Our starting design is a 68-residue helical minibinder that lays its second and third helices across the strands and neighbouring loops of a CHRD domain from Xenopus laevis Chordin. Every structure and binding outcome here is computed, with no measurement behind it.

The target: CDTLQSVLSGGDALNPTKTGAVGSASITLHENGTLEYQIQIAGTMSTVTAVTLETKPRRKTKRNILHDMSKDYHDGRVWGYWIDANARDLHMLLQSELFLNVATKDFQEGELRGQITPLLY

The starting binder: MSNEEKARRFRRRVRRARRLNSHERQFARALLRSAENGADLDEVVRRLVEVARGRGFRVRLLERLYNQ

Computed backbone of the complex, before any changes:
């Protein structure tokens, strides 16, 4: 298993926000290729409407969503699995090319965002 | 002390810190990016510490660097 992490903030949103909301994520890449994600979010300015795994957009205003985690969201926490990630997706993950995004009612394109990177010293 | 002064002090201390892991570096980056957008840094740090501890990440060093 490999462990990756992400710290989410408004400053990293595609359109940066002045929110004091933040998030922290741990991501486990299991030997069978399944991604397990656990995210904790605090202080959003309005209701969370989506939590997504995304690539870096080529155009600032055009998002590319790889996996929608919203069904796994409960009361500021996300815990779920992505079993359908293909080799290209996992390669992007390990190259730190994937991001977590949290959209809310007031910031439907994203209130907070964070790059996923391997947990390294 | 203003948000900007707190951010500048924190940035200096982070640059001088030895051996931050990738989570600690990203925590610091998130805090400094929030300062650029005018967020209340005391509140951001409090929340970051809470959620990072909830995920099992070590935050004591960063908390000290911010509060010293």
């Amino acid at each position: 298993c490999d462990t990756l992490q992400s710290v989410l903030s408004g400053g990293d949103a595609l359109n940066p926000t002045k929110t004091g909301a933040v998030g922290s994520a741990s991501i486990t890449l299991h030997e069978n290729g399944t991604l397990e994600y656990q995210i904790q979010i605090a202080g959003t300015m309005s209701t969370v409407t989506a939590v997504t795994l995304e690539t870096k957009p080529r155009r600032k205003t055009k998002r590319n969503i790889l996996h929608d985690m919203s069904k796994d969201y409960h009361d500021g926490r996300v815990w779920g699995y992505w079993i359908d990630a293909n080799a290209r997706d996992l390669h992007m993950l390990l190259q730190s090319e994937l991001f977590l995004n949290v959209a809310t009612k007031d910031f439907q394109e994203g209130e907070l965002r964070g790059q996923i990177t391997p947990l390294l010293y | 002390m203003s948000n900007e002064e707190k951010a500048r002090r924190f940035r200096r201390r982070v640059r001088r810190a030895r051996r931050l892991n990738s989570h600690e570096r990203q925590f610091a980056r998130a805090l400094l990016r929030s300062a650029e957008n005018g967020a209340d840094l005391d509140e951001v740090v409090r929340r970051l510490v809470e959620v990072a501890r909830g995920r099992g990440f070590r935050v004591r060093l960063l908390e000290r660097l911010y509060n010293q």

Helix 2 makes mostly polar contacts: S22 hydrogen-bonds to the backbone of the target's tail, while R29 and R33 form salt bridges with the target's D12. Helix 3 sets V44, L48 and V51 against the target's stretch from G20 to S24. Each round mutates the best design so far, which we call the template.

We begin in helix 3. For the V51Y variant, predicted affinity falls sharply relative to the template. The valine rests on the target's G23, S24 and Q40. With tyrosine the binder adopts a different pose, and the new residue meets the target's I41, A42 and G76, hydrogen-bonding to the G76 backbone. Tyrosine seems to fit the original arrangement poorly, and we keep valine.

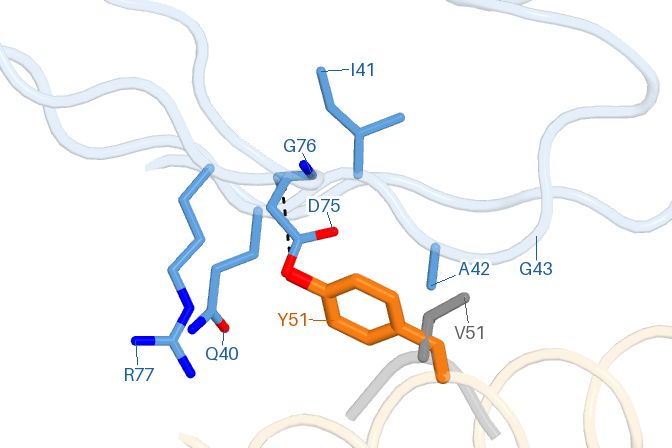
V51Y near target residues Q40, I41, A42 and G76, with the old binder laid onto the new pose, the old side chain gray, the new one orange and the target's residues blue. Dashes in these pictures mark polar contacts in a single prediction; the discussion ignores those that don't recur across predictions.

The computed binding call for R55L is a gain. This helix 3 arginine lies against the target's S24, A25, Q38 and I39 without forming a salt bridge. Leucine covers much the same patch, reaching Q40 in place of I39, so a compact, uncharged side chain probably serves better here. R55L joins the template.

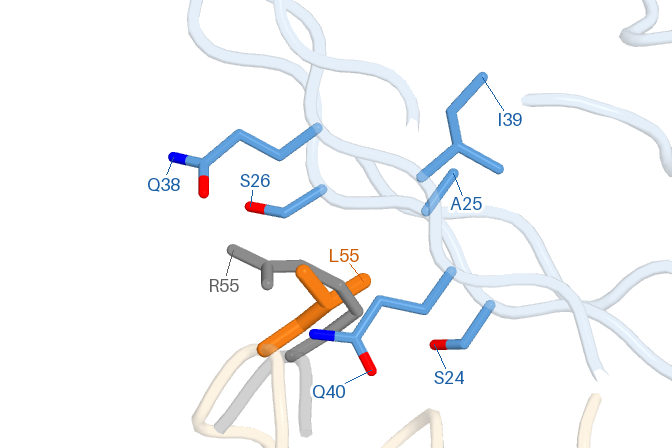
R55L beside target residues S24, A25, Q38, I39 and Q40.

Now, when it comes to Q26S, predicted binding gets better. In helix 2, serine keeps the hydrogen bond to the target's Q5 and the contact with V7, but gives up glutamine's bonds to the target backbone at V7 and Q115. The contacts alone don't explain the gain. We carry Q26S forward.

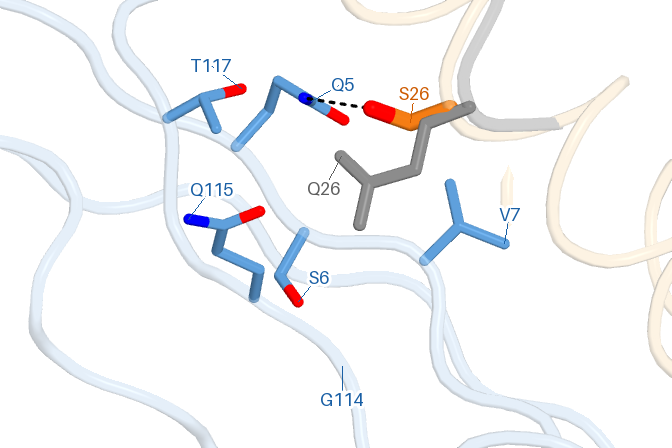
Q26S beside target residues Q5, S6, V7 and Q115.

Modelled binding after F27M remains comparable. Both side chains only graze the target's V7 from helix 2. The binder's H23 picks up contact with V7 and a hydrogen bond to the target's S24, to little effect, and the template stands.

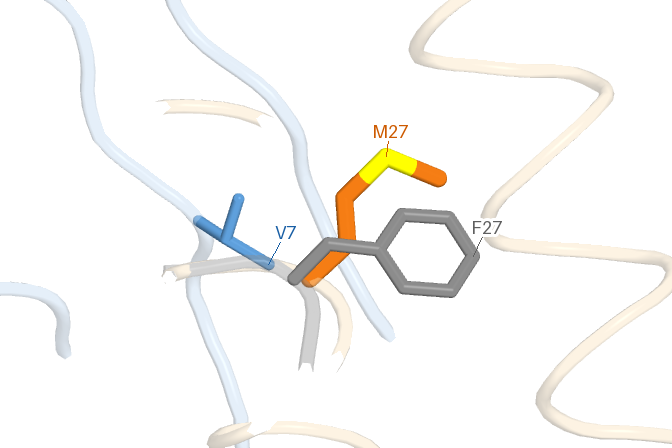
F27M next to target residue V7.

For the H23T/R29T/N37D variant, expected affinity falls steeply. All three mutations lie in helix 2. T23 loosens contact with the target's Q5, T29 loses the salt bridge to D12, and D37 loses the template's hydrogen bond to the T17 backbone. The hold on the target's tail weakens too. Removing a positive charge and adding a negative one near D12 is plausibly costly, but we can't single out one mutation.

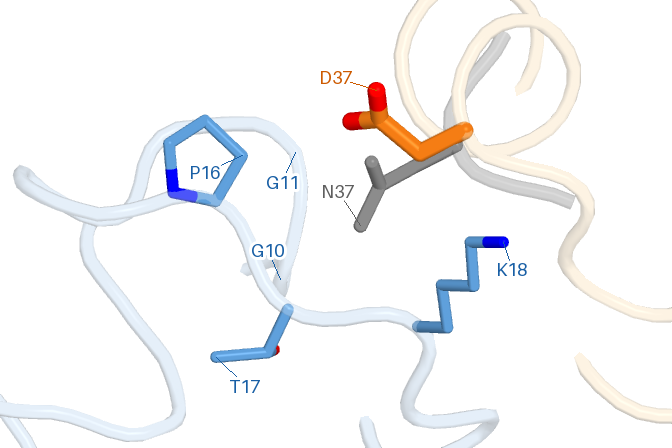
N37D beside target residues G11, P16, T17 and K18.

The predicted call for S26W/R33H/V51I is a loss. Tryptophan spreads over the target's Q5, V7, Q115 and T117, hydrogen-bonding to T117 instead of Q5. Histidine replaces the salt bridge to the target's D12 with a hydrogen bond and drops the bond to the G11 backbone, while isoleucine sits roughly where valine did. Any of the three could contribute, and none is kept.

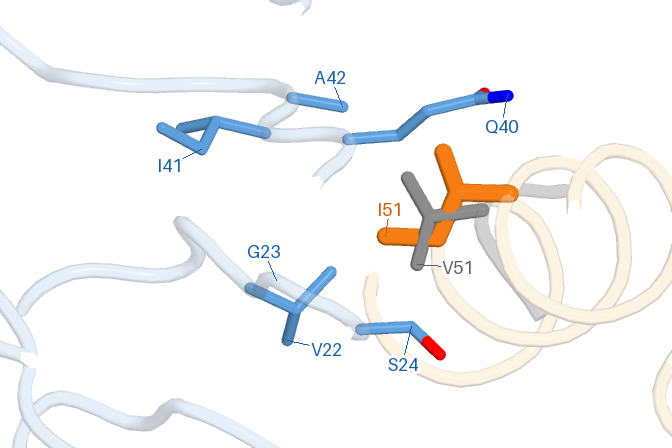
V51I among target residues V22, G23, S24 and Q40.

When it comes to N21I, modelled binding gets much worse. The asparagine, in the loop just before helix 2, leans on the target's Y121. With isoleucine the binder has no reliable placement, so there are no new contacts to explain the loss.

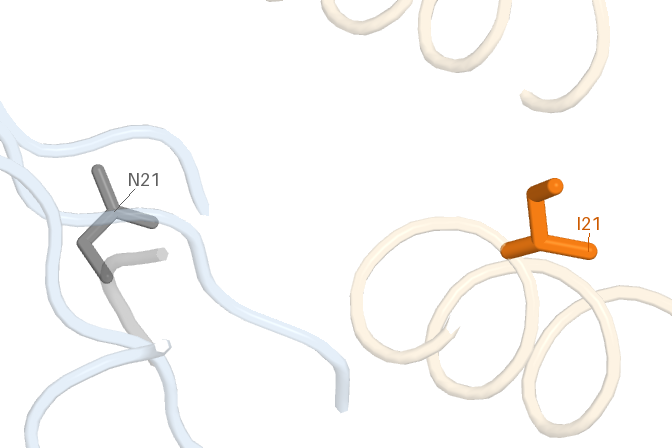
N21I, with the old binder laid onto the new pose and no target residue close enough to draw.

Predicted binding after R13K/N37Y/L48G remains comparable. Position 13, in helix 1, has no lasting contact either way. Tyrosine exchanges the hydrogen bond to the target's T17 for packing against G11 and P16, and glycine gives up most of leucine's contact with the target's V22. Gains and losses may cancel, and the template is unchanged.

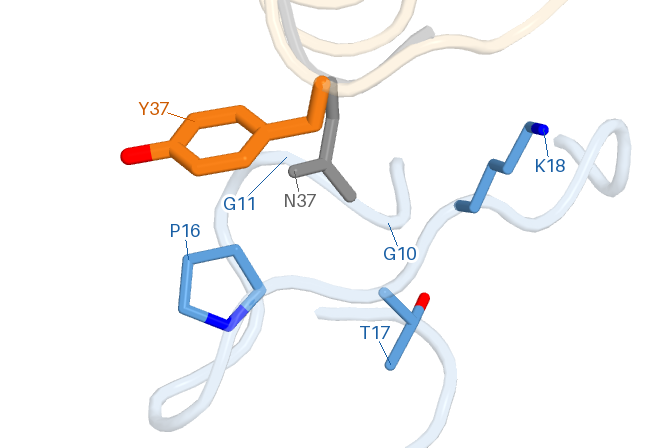
N37Y beside target residues G11, P16 and T17.

For the N37Y/V44A/V51P variant, computed affinity falls. Tyrosine again finds the target's G11 and P16, but helix 3 loosens: A44 loses the target's G20, P51 only brushes the strands, and the binder's R47 leaves the target's A42 and G43. A smaller side chain and a helix-straining proline are reasonable suspects, though neither is tested alone.

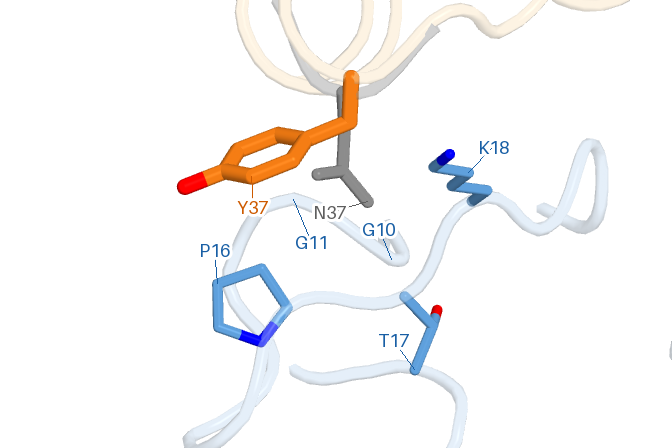
N37Y with target residues G10, G11 and P16 to K18.

The modelled call for V51F is no change. Phenylalanine keeps valine's partners and adds the target's V22 and A42, while the binder's V44 and R47 lose interactions with the target's G20. Compare that with tyrosine, tried on an earlier template. A ring can apparently fit, which suggests that the hydroxyl was the difficulty. Valine stays.

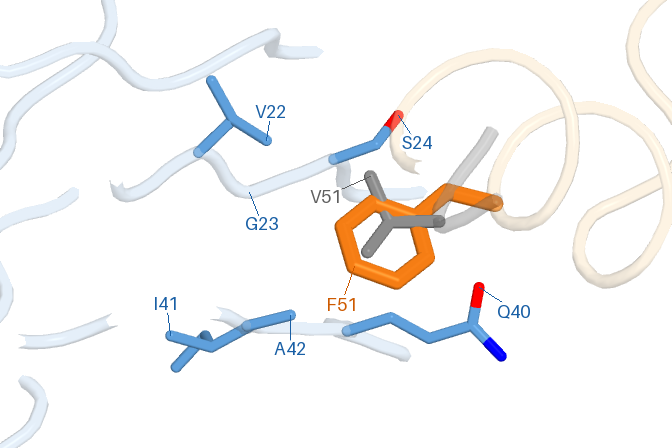
V51F among target residues V22 to S24 and Q40 to A42.

Now, with S22L, predicted binding gets worse. At the start of helix 2, serine hydrogen-bonds to the target backbone at P118 and L120, and its own backbone pairs with L120. Leucine still touches L120 but makes none of those bonds, and the binder's N21 loses the target's Y121. The small hydroxyl side chain probably helps pin this tail in place.

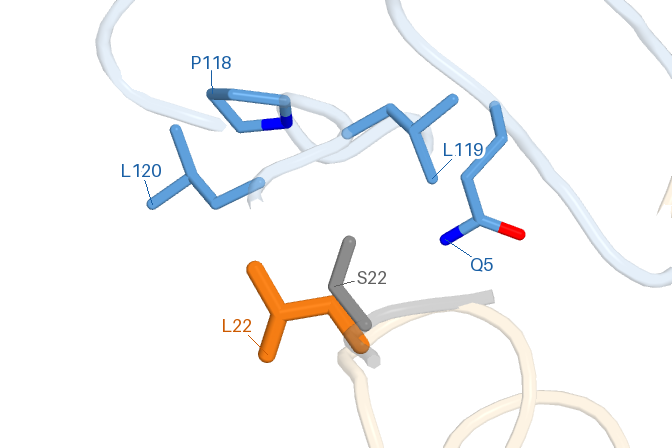
S22L beside target residues P118, L119 and L120.

Computed binding after F27M/N37Y/L48G improves. Methionine now settles against the target's V7, tyrosine covers G11 and P16, and glycine just skims V22 and S24. The binder's H23 also gains hydrogen bonds to the target's Q5 and S24. Recall that F27M was neutral alone, as were the other two alongside R13K. The benefit seems to belong to the combination, perhaps because the helices can seat differently. All three enter the template.

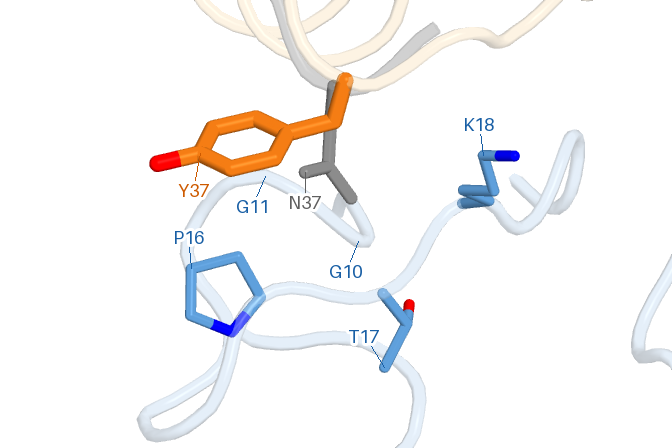
N37Y near target residues G11, P16, T17 and K18.

For the R33H variant, predicted affinity stays level. Histidine lies against the target's G11 and D12 and hydrogen-bonds to D12 in place of the salt bridge. The binder's S34 gains bonds to the target backbone at G10 and G11, which may compensate. The template retains arginine.

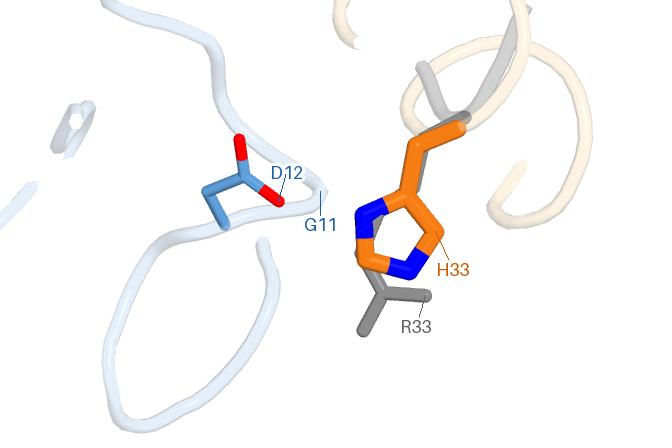
R33H beside target residues G11 and D12.

The computed call for V51S is no change. In this template valine touches the target's V22 to S24 and Q40 to A42, whereas serine reaches only Q40. New hydrogen bonds from the binder's S34 might offset that, but broad packing here appears dispensable. We stay with valine.

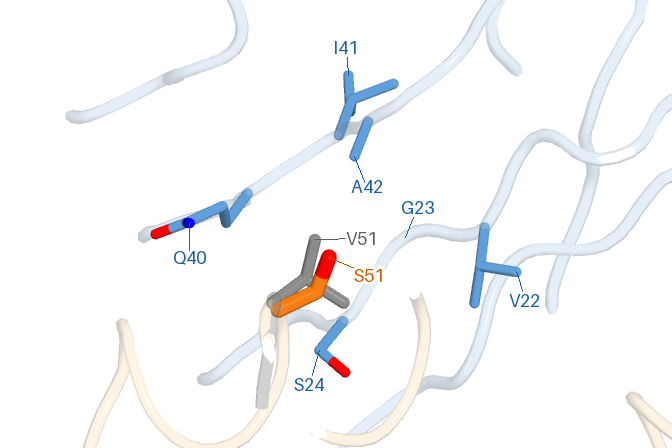
V51S among target residues V22, S24, Q40 and A42.

When it comes to S26M, expected binding stays where it was. Methionine lacks serine's hydrogen bond to the target's Q5 and instead stretches over Q5, S6, V7 and T117. The binder's S22 gains a bond to Q5 but loses some to the target's tail. It looks like an even trade, and serine stays.

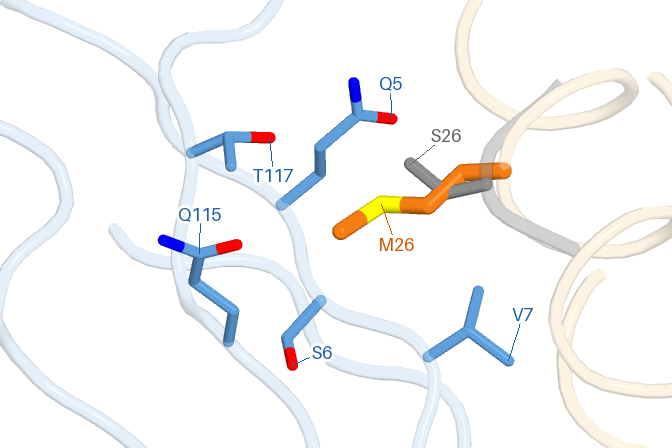
S26M beside target residues Q5, S6, V7 and T117.

Modelled binding after N21V remains comparable, so the template holds. Valine rests on the target's Y121 as asparagine does, and the binder's R58 joins it there. Isoleucine's large loss, on an earlier template, is therefore hard to blame simply on a branched, nonpolar side chain.

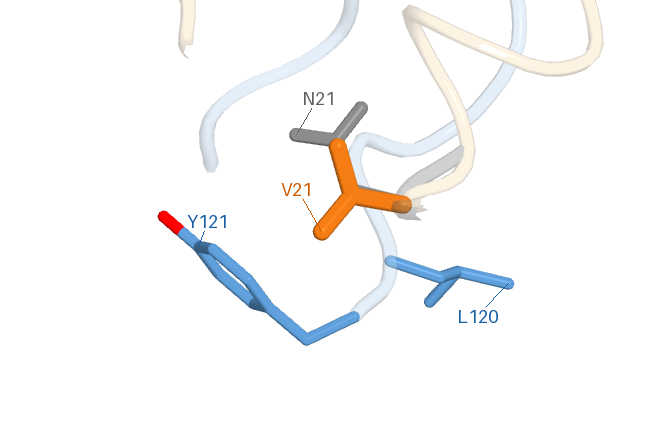
N21V beside target residues L120 and Y121.

That leaves Q26S/F27M/N37Y/L48G/R55L as our best design, with a confidently modelled interface and far better predicted binding than the start.

Its sequence: MSNEEKARRFRRRVRRARRLNSHERSMARALLRSAEYGADLDEVVRRGVEVARGLGFRVRLLERLYNQ

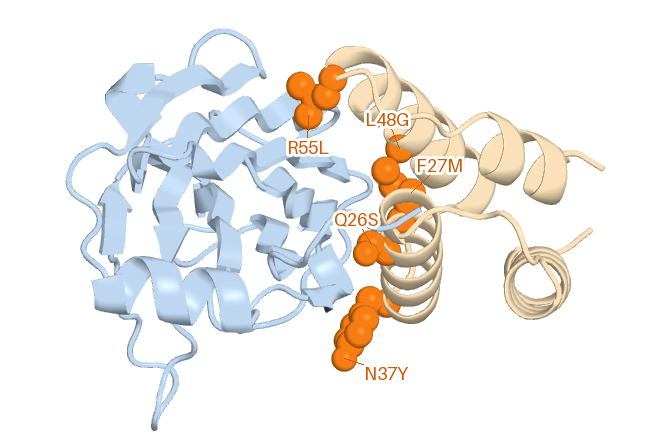
The whole final complex, with the target pale blue, the binder pale orange and the side chains that differ from the start as orange spheres.

So what does this target want? Along helix 2, the predictions favor serine at 22 to bond with the target's tail, and H23 and S26 facing the target's Q5, though methionine also serves at 26. The best design meets the target's D12 with arginines at 29 and 33, and histidine is tolerated at 33. Along helix 3 and beyond, V44, R47, V51, L55 and F57 cover the target's strands and adjoining loops, with leucine preferred to arginine at 55, and phenylalanine or serine acceptable at 51. M27, Y37 and G48 are favored as a set.

The predictions argue against tyrosine at 51, leucine at 22 and isoleucine at 21. They also disfavor S26W/R33H/V51I together, stripping several polar contacts from helix 2 at once, and a combination that trims V44 while putting proline into helix 3.